The target is the HalOD1 output domain-containing protein from Natronomonas.

Target sequence: MSVDDSEGVDYDAESGVYRTSYDWNSPASLSEAILAAVSTVTGCDPIELPPLYEQVDPACLEELFAPEPGCPRRSGSITFRLGDCHVTIAADGELVVYPPAEFDE

Starting binder sequence: SSFSLFIKIYDDGFIIDLEGDEKNDEKLLSNIFKLIVKPIELLMKKDDEESKKLTKKLVQIIYQFFVRYTDSDELKEKVSKLYKKVMNN

The two are predicted to dock like this:
């Protein structure tokens, strides 16, 4: 059990990817959660990562998936590149980071 | 009624995999369009002929999807502008 796993990111040895959850009601922004997860996986400082906004608009992801009163729940996921990793964020809050060697599959 | 949308952009690794479960979900459709614009613009920066062919094919599929599902004239106009931008590239 390392630290942190640190921030709650768990390695899935069968698939070779890292998994965590994002709570759409969290005070931490989705951008912070994505950057933290990728930083944990790569060991890079968050400021060394490319700007998330150049790959995907995180406010748009929040509008797409965050629960709203009176709106039907949506399902699905969006995958995008960040640095040498790929990231999937799902409507249920699952956040998956694919390290560089694992996504070409 | 419901719909499913799956788009995969190989070179960028951008994937949309969504289901909608109500008619005229214009908020969902607008948000999907906003997500697609940046990956398409990134593809347009590539100069090789294979990338240009793939981008044109992709935007044709995107155009057909939005024309089928949106009732919004504003969204149709935005999609048409993207389509023309790609086809004139």
């Amino acid at each position: 059990m390392s630290v942190d796993d640190s921030e709650g990111v768990d390695y899935d040895a069968e698939s070779g990817v890292y998994r965590t959850s994002y709570d759409w009601n969290s005070p931490a922004s989705l951008s912070e959660a994505i950057l933290a997860a990728v930083s944990t996986v790569t060991g890079c400082d968050p400021i060394e990562l490319p700007p998330l906004y150049e790959q995907v608009d995180p406010a748009c992801l929040e509008e797409l998936f965050a629960p709203e009163p009176g709106c039907p729940r949506r399902s699905g996921s969006i995958t995008f590149r960040l640095g040498d990793c790929h990231v999937t964020i799902a409507a249920d809050g699952e956040l998956v980071v694919y390290p560089p060697a694992e996504f070409d599959e | 009624s419901s719909f499913s949308l799956f788009i995969k952009i190989y070179d960028d690794g951008f994937i949309i995999d969504l289901e909608g479960d109500e008619k005229n979900d214009e908020k969902l459709l607008s948000n999907i369009f906003k997500l697609i614009v940046k990956p398409i613009e990134l593809l347009m920066k590539k100069d090789d002929e294979e990338s240009k062919k793939l981008t044109k094919k992709l935007v044709q599929i995107i155009y057909q999807f939005f024309v089928r599902y949106t009732d919004s004239d504003e969204l149709k106009e935005k999609v048409s502008k993207l389509y023309k931008k790609v086809m004139n590239n």

All structures and binding outcomes described here are computed predictions, not experimental measurements.

## Design 1: Ile15, Ile16, Leu18 and Leu35

The starting binder, the first reference, receives methionine in place of both Ile15 and Ile16, glutamine in place of Leu18 and isoleucine in place of Leu35. On the binder's second strand, Ile15 pairs backbone to backbone with target Thr79, Ile16 rests on Ile78, and Leu18 contacts Leu64, Phe65, Gly76 and Ile78. Leu35, on the binder's first helix, meets target Cys60, Leu61 and Ile78.

Together the edits are predicted to weaken binding greatly, and no reliable bound arrangement emerges. A polar glutamine against a largely hydrophobic patch is a plausible cause, though no edit is isolated.

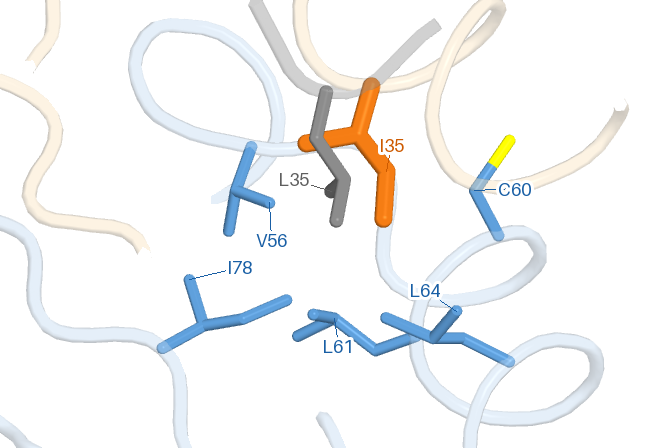
Isoleucine (orange, new) in place of binder Leu35 (gray, old), with target Val56, Cys60, Leu61, Leu64 and Ile78 in blue. Here and below, any dashes link polar atoms that lie close in one sampled model; a bond that most other predictions lack is treated as absent in the text.

## Design 2: Lys27

The edit is arginine in place of Lys27, a first-helix residue that forms a salt bridge with target Glu68.

Predicted binding is essentially unchanged, so the reference stays. Arginine makes the same bridge, suggesting that either positive side chain serves.

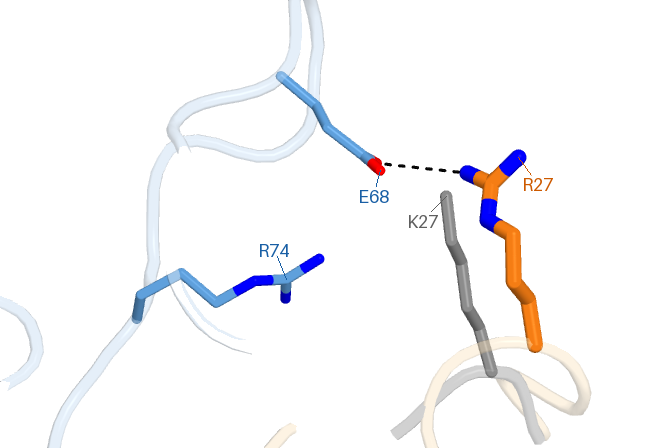
Arginine in place of binder Lys27, with target Glu68 and Arg74.

## Design 3: Asp11, Asp12, Asp17 and Asp21

This design has tryptophan in place of Asp11, glutamate in place of Asp12, asparagine in place of Asp17 and leucine in place of Asp21. Among the loop residues, Asp11 has no lasting contact, Asp12 forms a salt bridge with target Arg81 and a backbone hydrogen bond with His86, and Asp21 grazes Pro72. Asp17 pairs with the backbone of target Ser77.

The set has little effect on predicted binding and is not kept. Trp11 gains a backbone hydrogen bond with target Arg81, Glu12 only brushes Arg81 and His86, and Leu21 grazes Arg74. Some packing on target Gly76, Ile78 and Phe80 is lost. Asn17 keeps its pairing, which needs no particular side-chain charge.

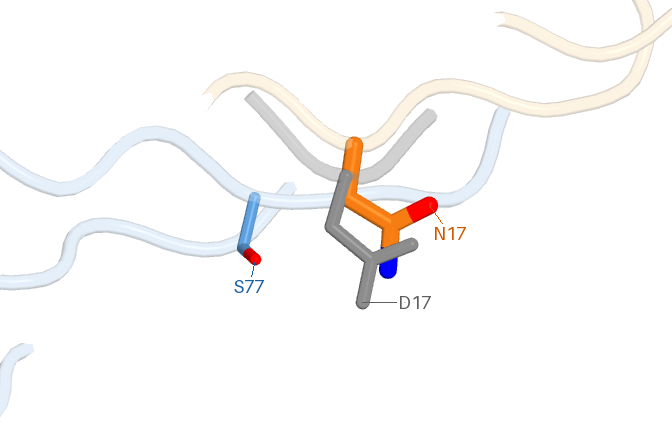
Asparagine in place of binder Asp17, beside target Ser77.

## Design 4: Ile15 and Ile16

The binder's second strand takes histidine in place of Ile15 and phenylalanine in place of Ile16. The original residues lie against target Thr79 and Ile78, respectively.

A large loss of binding is predicted, with no dependable placement of the binder, and the pair is dropped. Isoleucine favors strand structure, and these rings may fit poorly where the two strands meet. Either edit could be responsible.

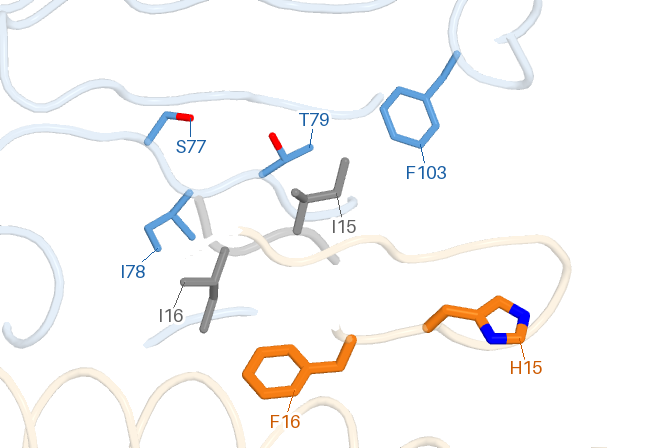
Histidine and phenylalanine in place of binder Ile15 and Ile16, overlaid on the reference pose, with target Ser77, Ile78, Thr79 and Phe103.

## Design 5: Leu28

The first helix carries isoleucine in place of Leu28, which touches target Leu64 and Arg74.

Binding is predicted to stay about the same, and the reference stands. Ile28 keeps the contact with Arg74 but not with Leu64, so the latter seems dispensable at this position.

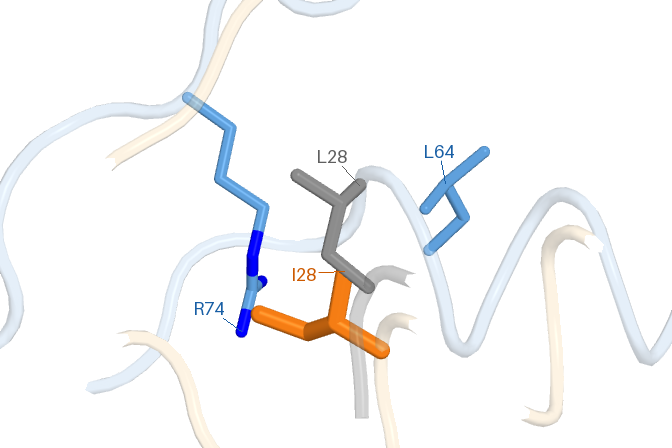
Isoleucine in place of binder Leu28, with target Leu64 and Arg74.

## Design 6: Ile15, Leu18, Glu19 and Asp21

The edits are leucine in place of Ile15, histidine in place of Leu18, lysine in place of Glu19 and glutamate in place of Asp21. Ile15 and Glu19 pair with the backbones of target Thr79 and Ser75, Leu18 covers the patch around Leu64 and Phe65, and Asp21 skims Pro72.

This combination is predicted to weaken binding severely and is discarded. The binder's position is too uncertain to assign contacts. As in design 1, a polar residue at position 18 is a reasonable but unproven suspect.

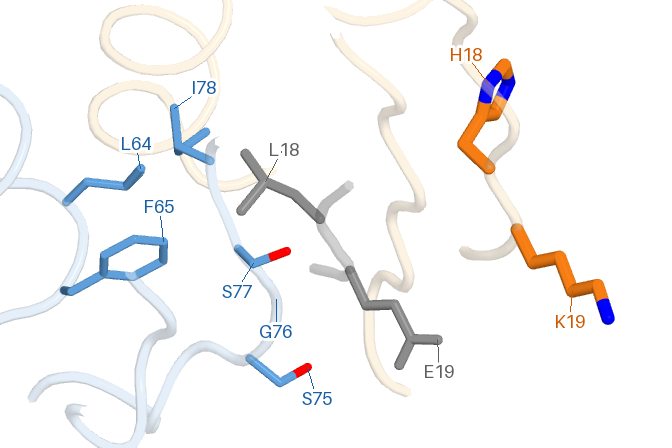
Histidine and lysine in place of binder Leu18 and Glu19, overlaid on the reference pose, with target Leu64, Phe65 and Ser75 through Ile78.

## Design 7: Asp12

Here the binder has isoleucine in place of Asp12, the loop residue bonded to target Arg81 and His86.

The edit is predicted to strengthen binding, and this design becomes the reference. Ile12 itself only brushes target Gln55 and Arg81. However, binder Gly13 now pairs with the backbone of Arg81, and binder Asn31 gains a hydrogen bond to the Glu63 backbone and packing on Leu64, while Lys34 leaves Cys60. Isoleucine may let the loop settle so that the strand pairing extends, outweighing the lost salt bridge.

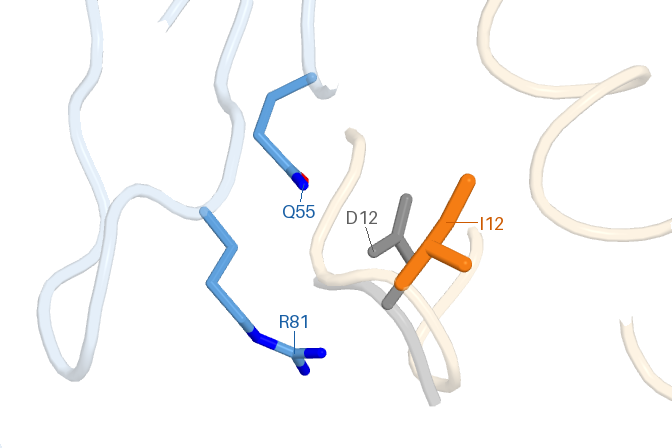
Isoleucine in place of binder Asp12, with target Gln55 and Arg81.

## Design 8: Ile15, Asp17, Leu18 and Asp25

This design places leucine in place of Ile15, glutamine in place of Asp17, isoleucine in place of Leu18 and tyrosine in place of Asp25. The first three line target residues Gly76 to Thr79, with Leu18 also touching Leu64 and Phe65. Asp25, in a loop, forms a salt bridge with target Arg74.

Predicted binding weakens, so the edits are set aside. Leu15 and Gln17 keep their backbone pairing, but Ile18 no longer reaches target Gly76 or Ile78, and Tyr25 finds no steady partner. Either loss could contribute, despite new packing of binder Lys38 on target Glu54.

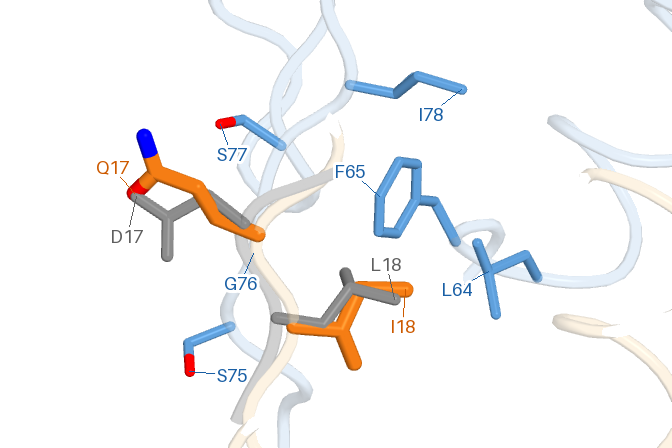
Isoleucine in place of binder Leu18 and glutamine in place of Asp17, with target Leu64, Phe65 and Ser75 through Ile78.

## Design 9: Leu18 and Lys34

The binder receives phenylalanine in place of Leu18, which contacts target Leu64, Phe65, Gly76 and Ile78, and arginine in place of Lys34, a first-helix residue bridging to target Glu63.

The pair is predicted to weaken binding and is not retained. Arg34 bridges to both Asp57 and Glu63 of the target, though binder Asn31 loses its packing on Glu63. Phe18 keeps Leu64 and Phe65 but exchanges Gly76 and Ile78 for Arg74 and Ser75. Leucine's shape may therefore matter as well as its hydrophobicity.

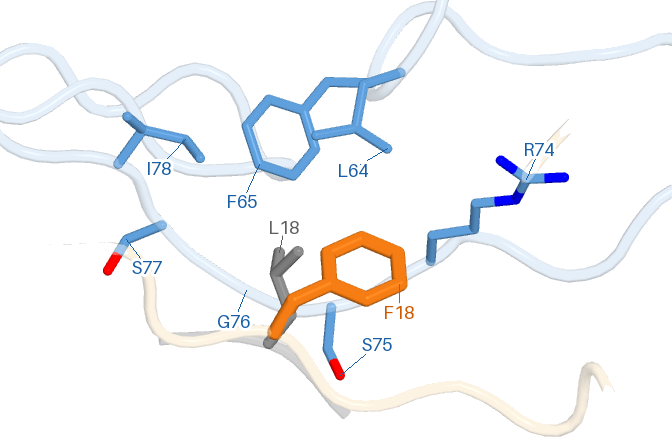
Phenylalanine in place of binder Leu18, with target Leu64, Phe65 and Arg74 through Ile78.

## Design 10: Ile12, Glu41, Val67 and Lys76

The edits are aspartate in place of Ile12, lysine in place of Glu41, serine in place of Val67 and leucine in place of Lys76. Ile12 lightly touches target Gln55 and Arg81, while the other three, one on each binder helix, make no stable target contact.

Weaker binding is predicted, and design 7 remains the reference. Asp12 merely grazes target Arg81 and His86, and the contacts that binder Gly13 and Asn31 gained in design 7 disappear. This reversal points to position 12, although the helix edits, still out of contact, could affect the fold.

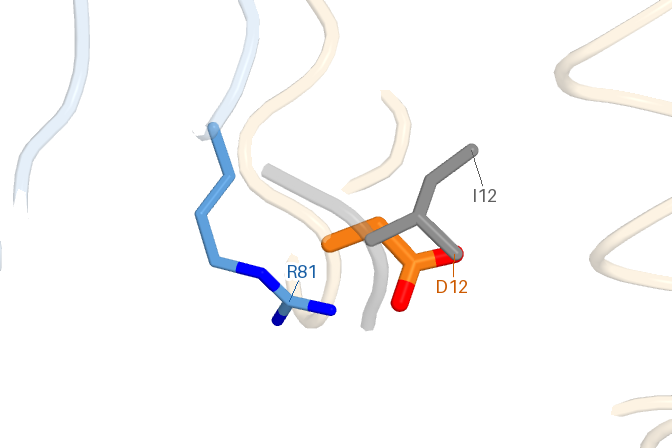
Aspartate in place of binder Ile12, near target Arg81.

## Design 11: Leu29 and Lys34

The first helix takes methionine in place of Leu29, which has no steady target contact, and arginine in place of Lys34, the partner of target Glu63.

These edits are predicted to strengthen binding, and both enter the reference. Arg34 bridges to target Asp57 and Glu63 and packs on Cys60, while binder Leu28 and Asn31 loosen their contacts with Arg74 and Glu63. Arginine's broad charged group plausibly suits the paired acids, which would implicate Phe18 in design 9. Met29 stays clear of the target but may help indirectly.

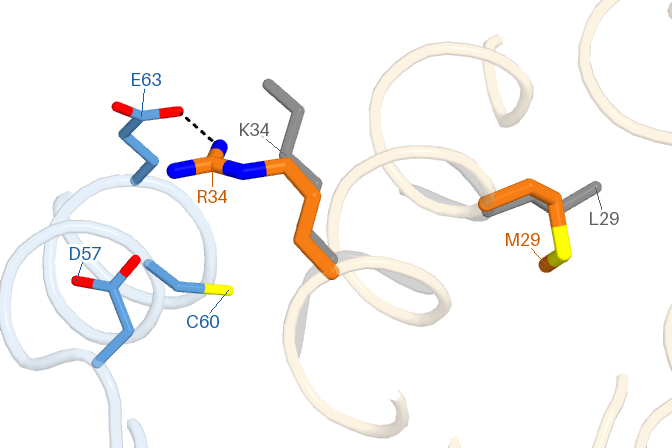
Arginine in place of binder Lys34 and methionine in place of Leu29, with target Asp57, Cys60 and Glu63.

## Design 12: Phe14, Asn31, Arg34 and Leu35

This design has asparagine in place of Phe14, lysine in place of Asn31, tryptophan in place of Arg34 and glycine in place of Leu35. Phe14, on the second strand, rests on target Ile78 and Phe80. Asn31 skims Cys60, Glu63 and Leu64, Arg34 bridges to Asp57 and Glu63, and Leu35 contacts Ile78.

Predicted binding falls sharply, leaving no credible model of the complex, and the edits are dropped. They strip hydrophobic cover from target Ile78, remove salt bridges and put a flexible glycine into a helix. Any of these could be costly.

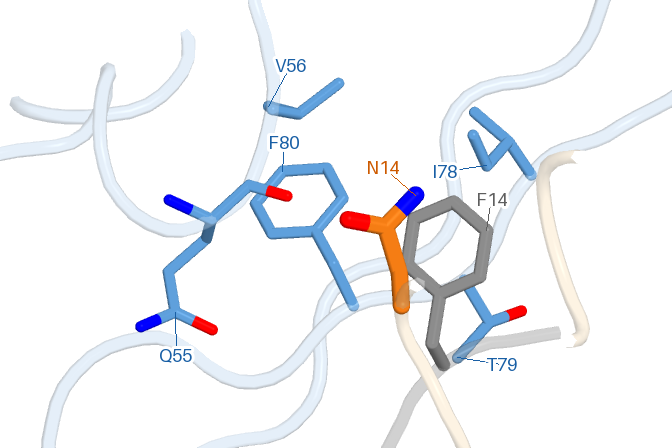
Asparagine in place of binder Phe14, with target Gln55, Val56, Ile78, Thr79 and Phe80.

## Design 13: Gly13, Ile15, Glu19 and Leu35

The edits are tyrosine in place of Gly13, threonine in place of Ile15, tyrosine in place of Glu19 and isoleucine in place of Leu35. Gly13 lies loosely along target Thr79 to Arg81 and His86, and Ile15 pairs with Thr79 and touches Phe103. Glu19 brushes Ser75, and Leu35 meets Ile78.

The set is predicted to weaken binding greatly and is not kept. The binder's strand slips by two residues, so that Tyr13 pairs with target Thr79, Thr15 with Ser77 and Asp17 with Ser75. Tyr19 is left without a partner, Ile35 moves to Cys60 and Leu64, and binder Ile16 leaves Ile78. Backbone pairing alone appears insufficient when the side chains are out of register.

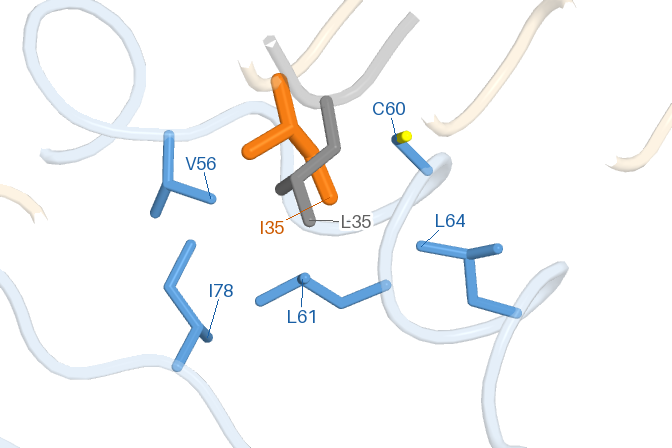
Isoleucine in place of binder Leu35, with target Val56, Cys60, Leu61, Leu64 and Ile78.

## Design 14: Asp11 and Leu28

The binder carries lysine in place of Asp11, which grazes target Arg81, and glutamate in place of Leu28, now only lightly touching Leu64 and Arg74.

No appreciable change in binding is predicted, so design 11 remains the reference. Lys11 still grazes Arg81, while Glu28 packs on Arg74 and forms a salt bridge with it. Solvent-exposed bridges often contribute little, and position 28 seems tolerant, as in design 5.

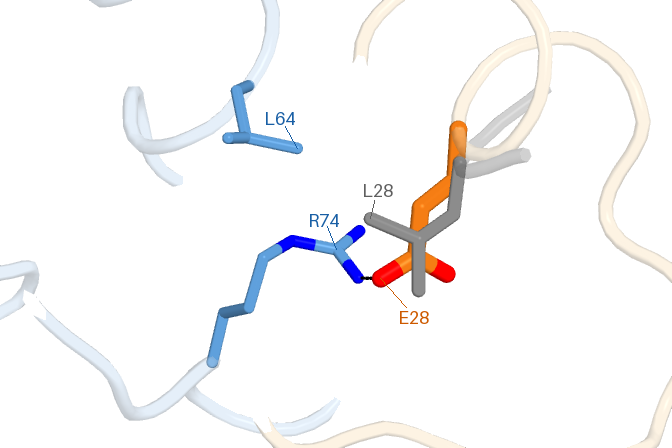
Glutamate in place of binder Leu28, with target Leu64 and Arg74.

## Design 15: Lys8, Ile15, Asn31 and Arg68

This design has glutamate in place of Lys8, lysine in place of Ile15, valine in place of Asn31 and lysine in place of Arg68. Binder Lys8, on the first strand, and Arg68, on the second helix, have no lasting target contact. Ile15 lies against target Thr79 and Phe103, and Asn31 skims Cys60, Glu63 and Leu64.

Stronger binding is predicted, and all four edits join the reference. Val31 packs on the residues that asparagine only skimmed, and Lys15 keeps its backbone pairing without isoleucine's packing. Binder Glu8 and Lys68 remain out of contact. Elsewhere, binder Glu22 and Leu28 settle on target Pro72 and Arg74, and Arg34 releases Asp57. A snug nonpolar residue at 31 is a likely contributor, though it is not tested alone.

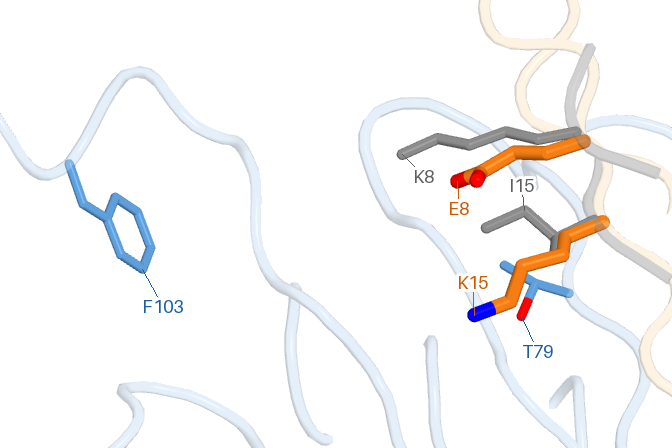
Lysine in place of binder Ile15 and glutamate in place of Lys8, with target Thr79 and Phe103.

## Design 16: Lys85

The edit is glutamate in place of Lys85, a third-helix residue with no steady target contact.

Predicted binding holds about level, and the edit is not carried forward. Glu85 also makes no contact, which probably explains why reversing the charge matters so little.

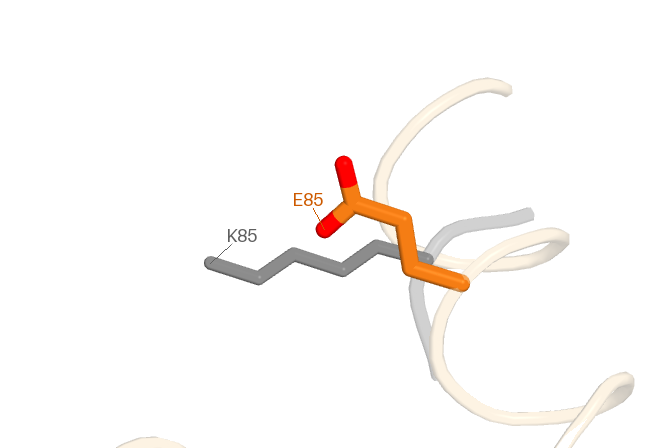
Glutamate in place of binder Lys85, with no target residue near enough to show.

## The final design and what the predictions favor

Design 15 is the best overall, with a confidently modelled interface and far stronger predicted binding than the start. Its new residues are Glu8, Ile12, Lys15, Met29, Val31, Arg34 and Lys68.

Final binder sequence: SSFSLFIEIYDIGFKIDLEGDEKNDEKLMSVIFRLIVKPIELLMKKDDEESKKLTKKLVQIIYQFFVKYTDSDELKEKVSKLYKKVMNN

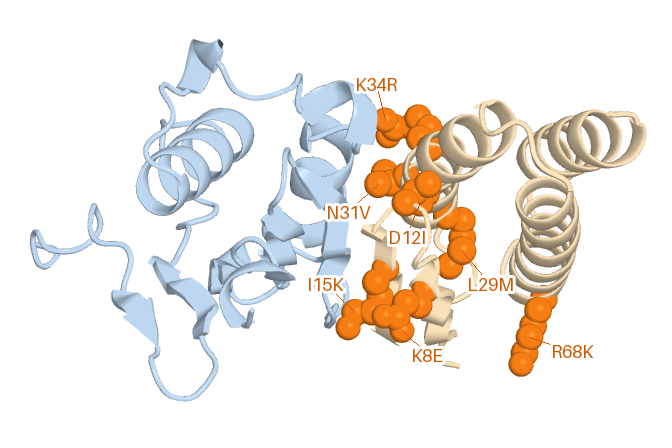
The final complex, with the target pale blue, the binder pale orange and the side chains that differ from the start as orange spheres.

The predictions favor a binder strand held in register, with positions 13, 15, 17 and 19 pairing with the backbones of target Arg81, Thr79, Ser77 and Ser75. Side chains at 15 and 17 have some freedom, and isoleucine is preferred to aspartate at 12.

Hydrophobic residues carry the center of the interface. Binder Phe14, Ile16, Leu18 and Leu35 surround target Ile78, Leu18 also covers Leu64 and Phe65, and Val31 fits against Cys60, Glu63 and Leu64. Around them, the predictions favor positive side chains at 27 and 34, facing target Glu68 and Glu63, and an acidic group near Arg74, supplied by binder Glu22.

The edits to avoid are those that make the center polar, reshape it or shift the strand. Every design altering position 14, 16, 18 or 35 has weaker predicted binding, although each also carries other edits. Positions 11, 28 and 85 accept the substitutions tried with little predicted effect.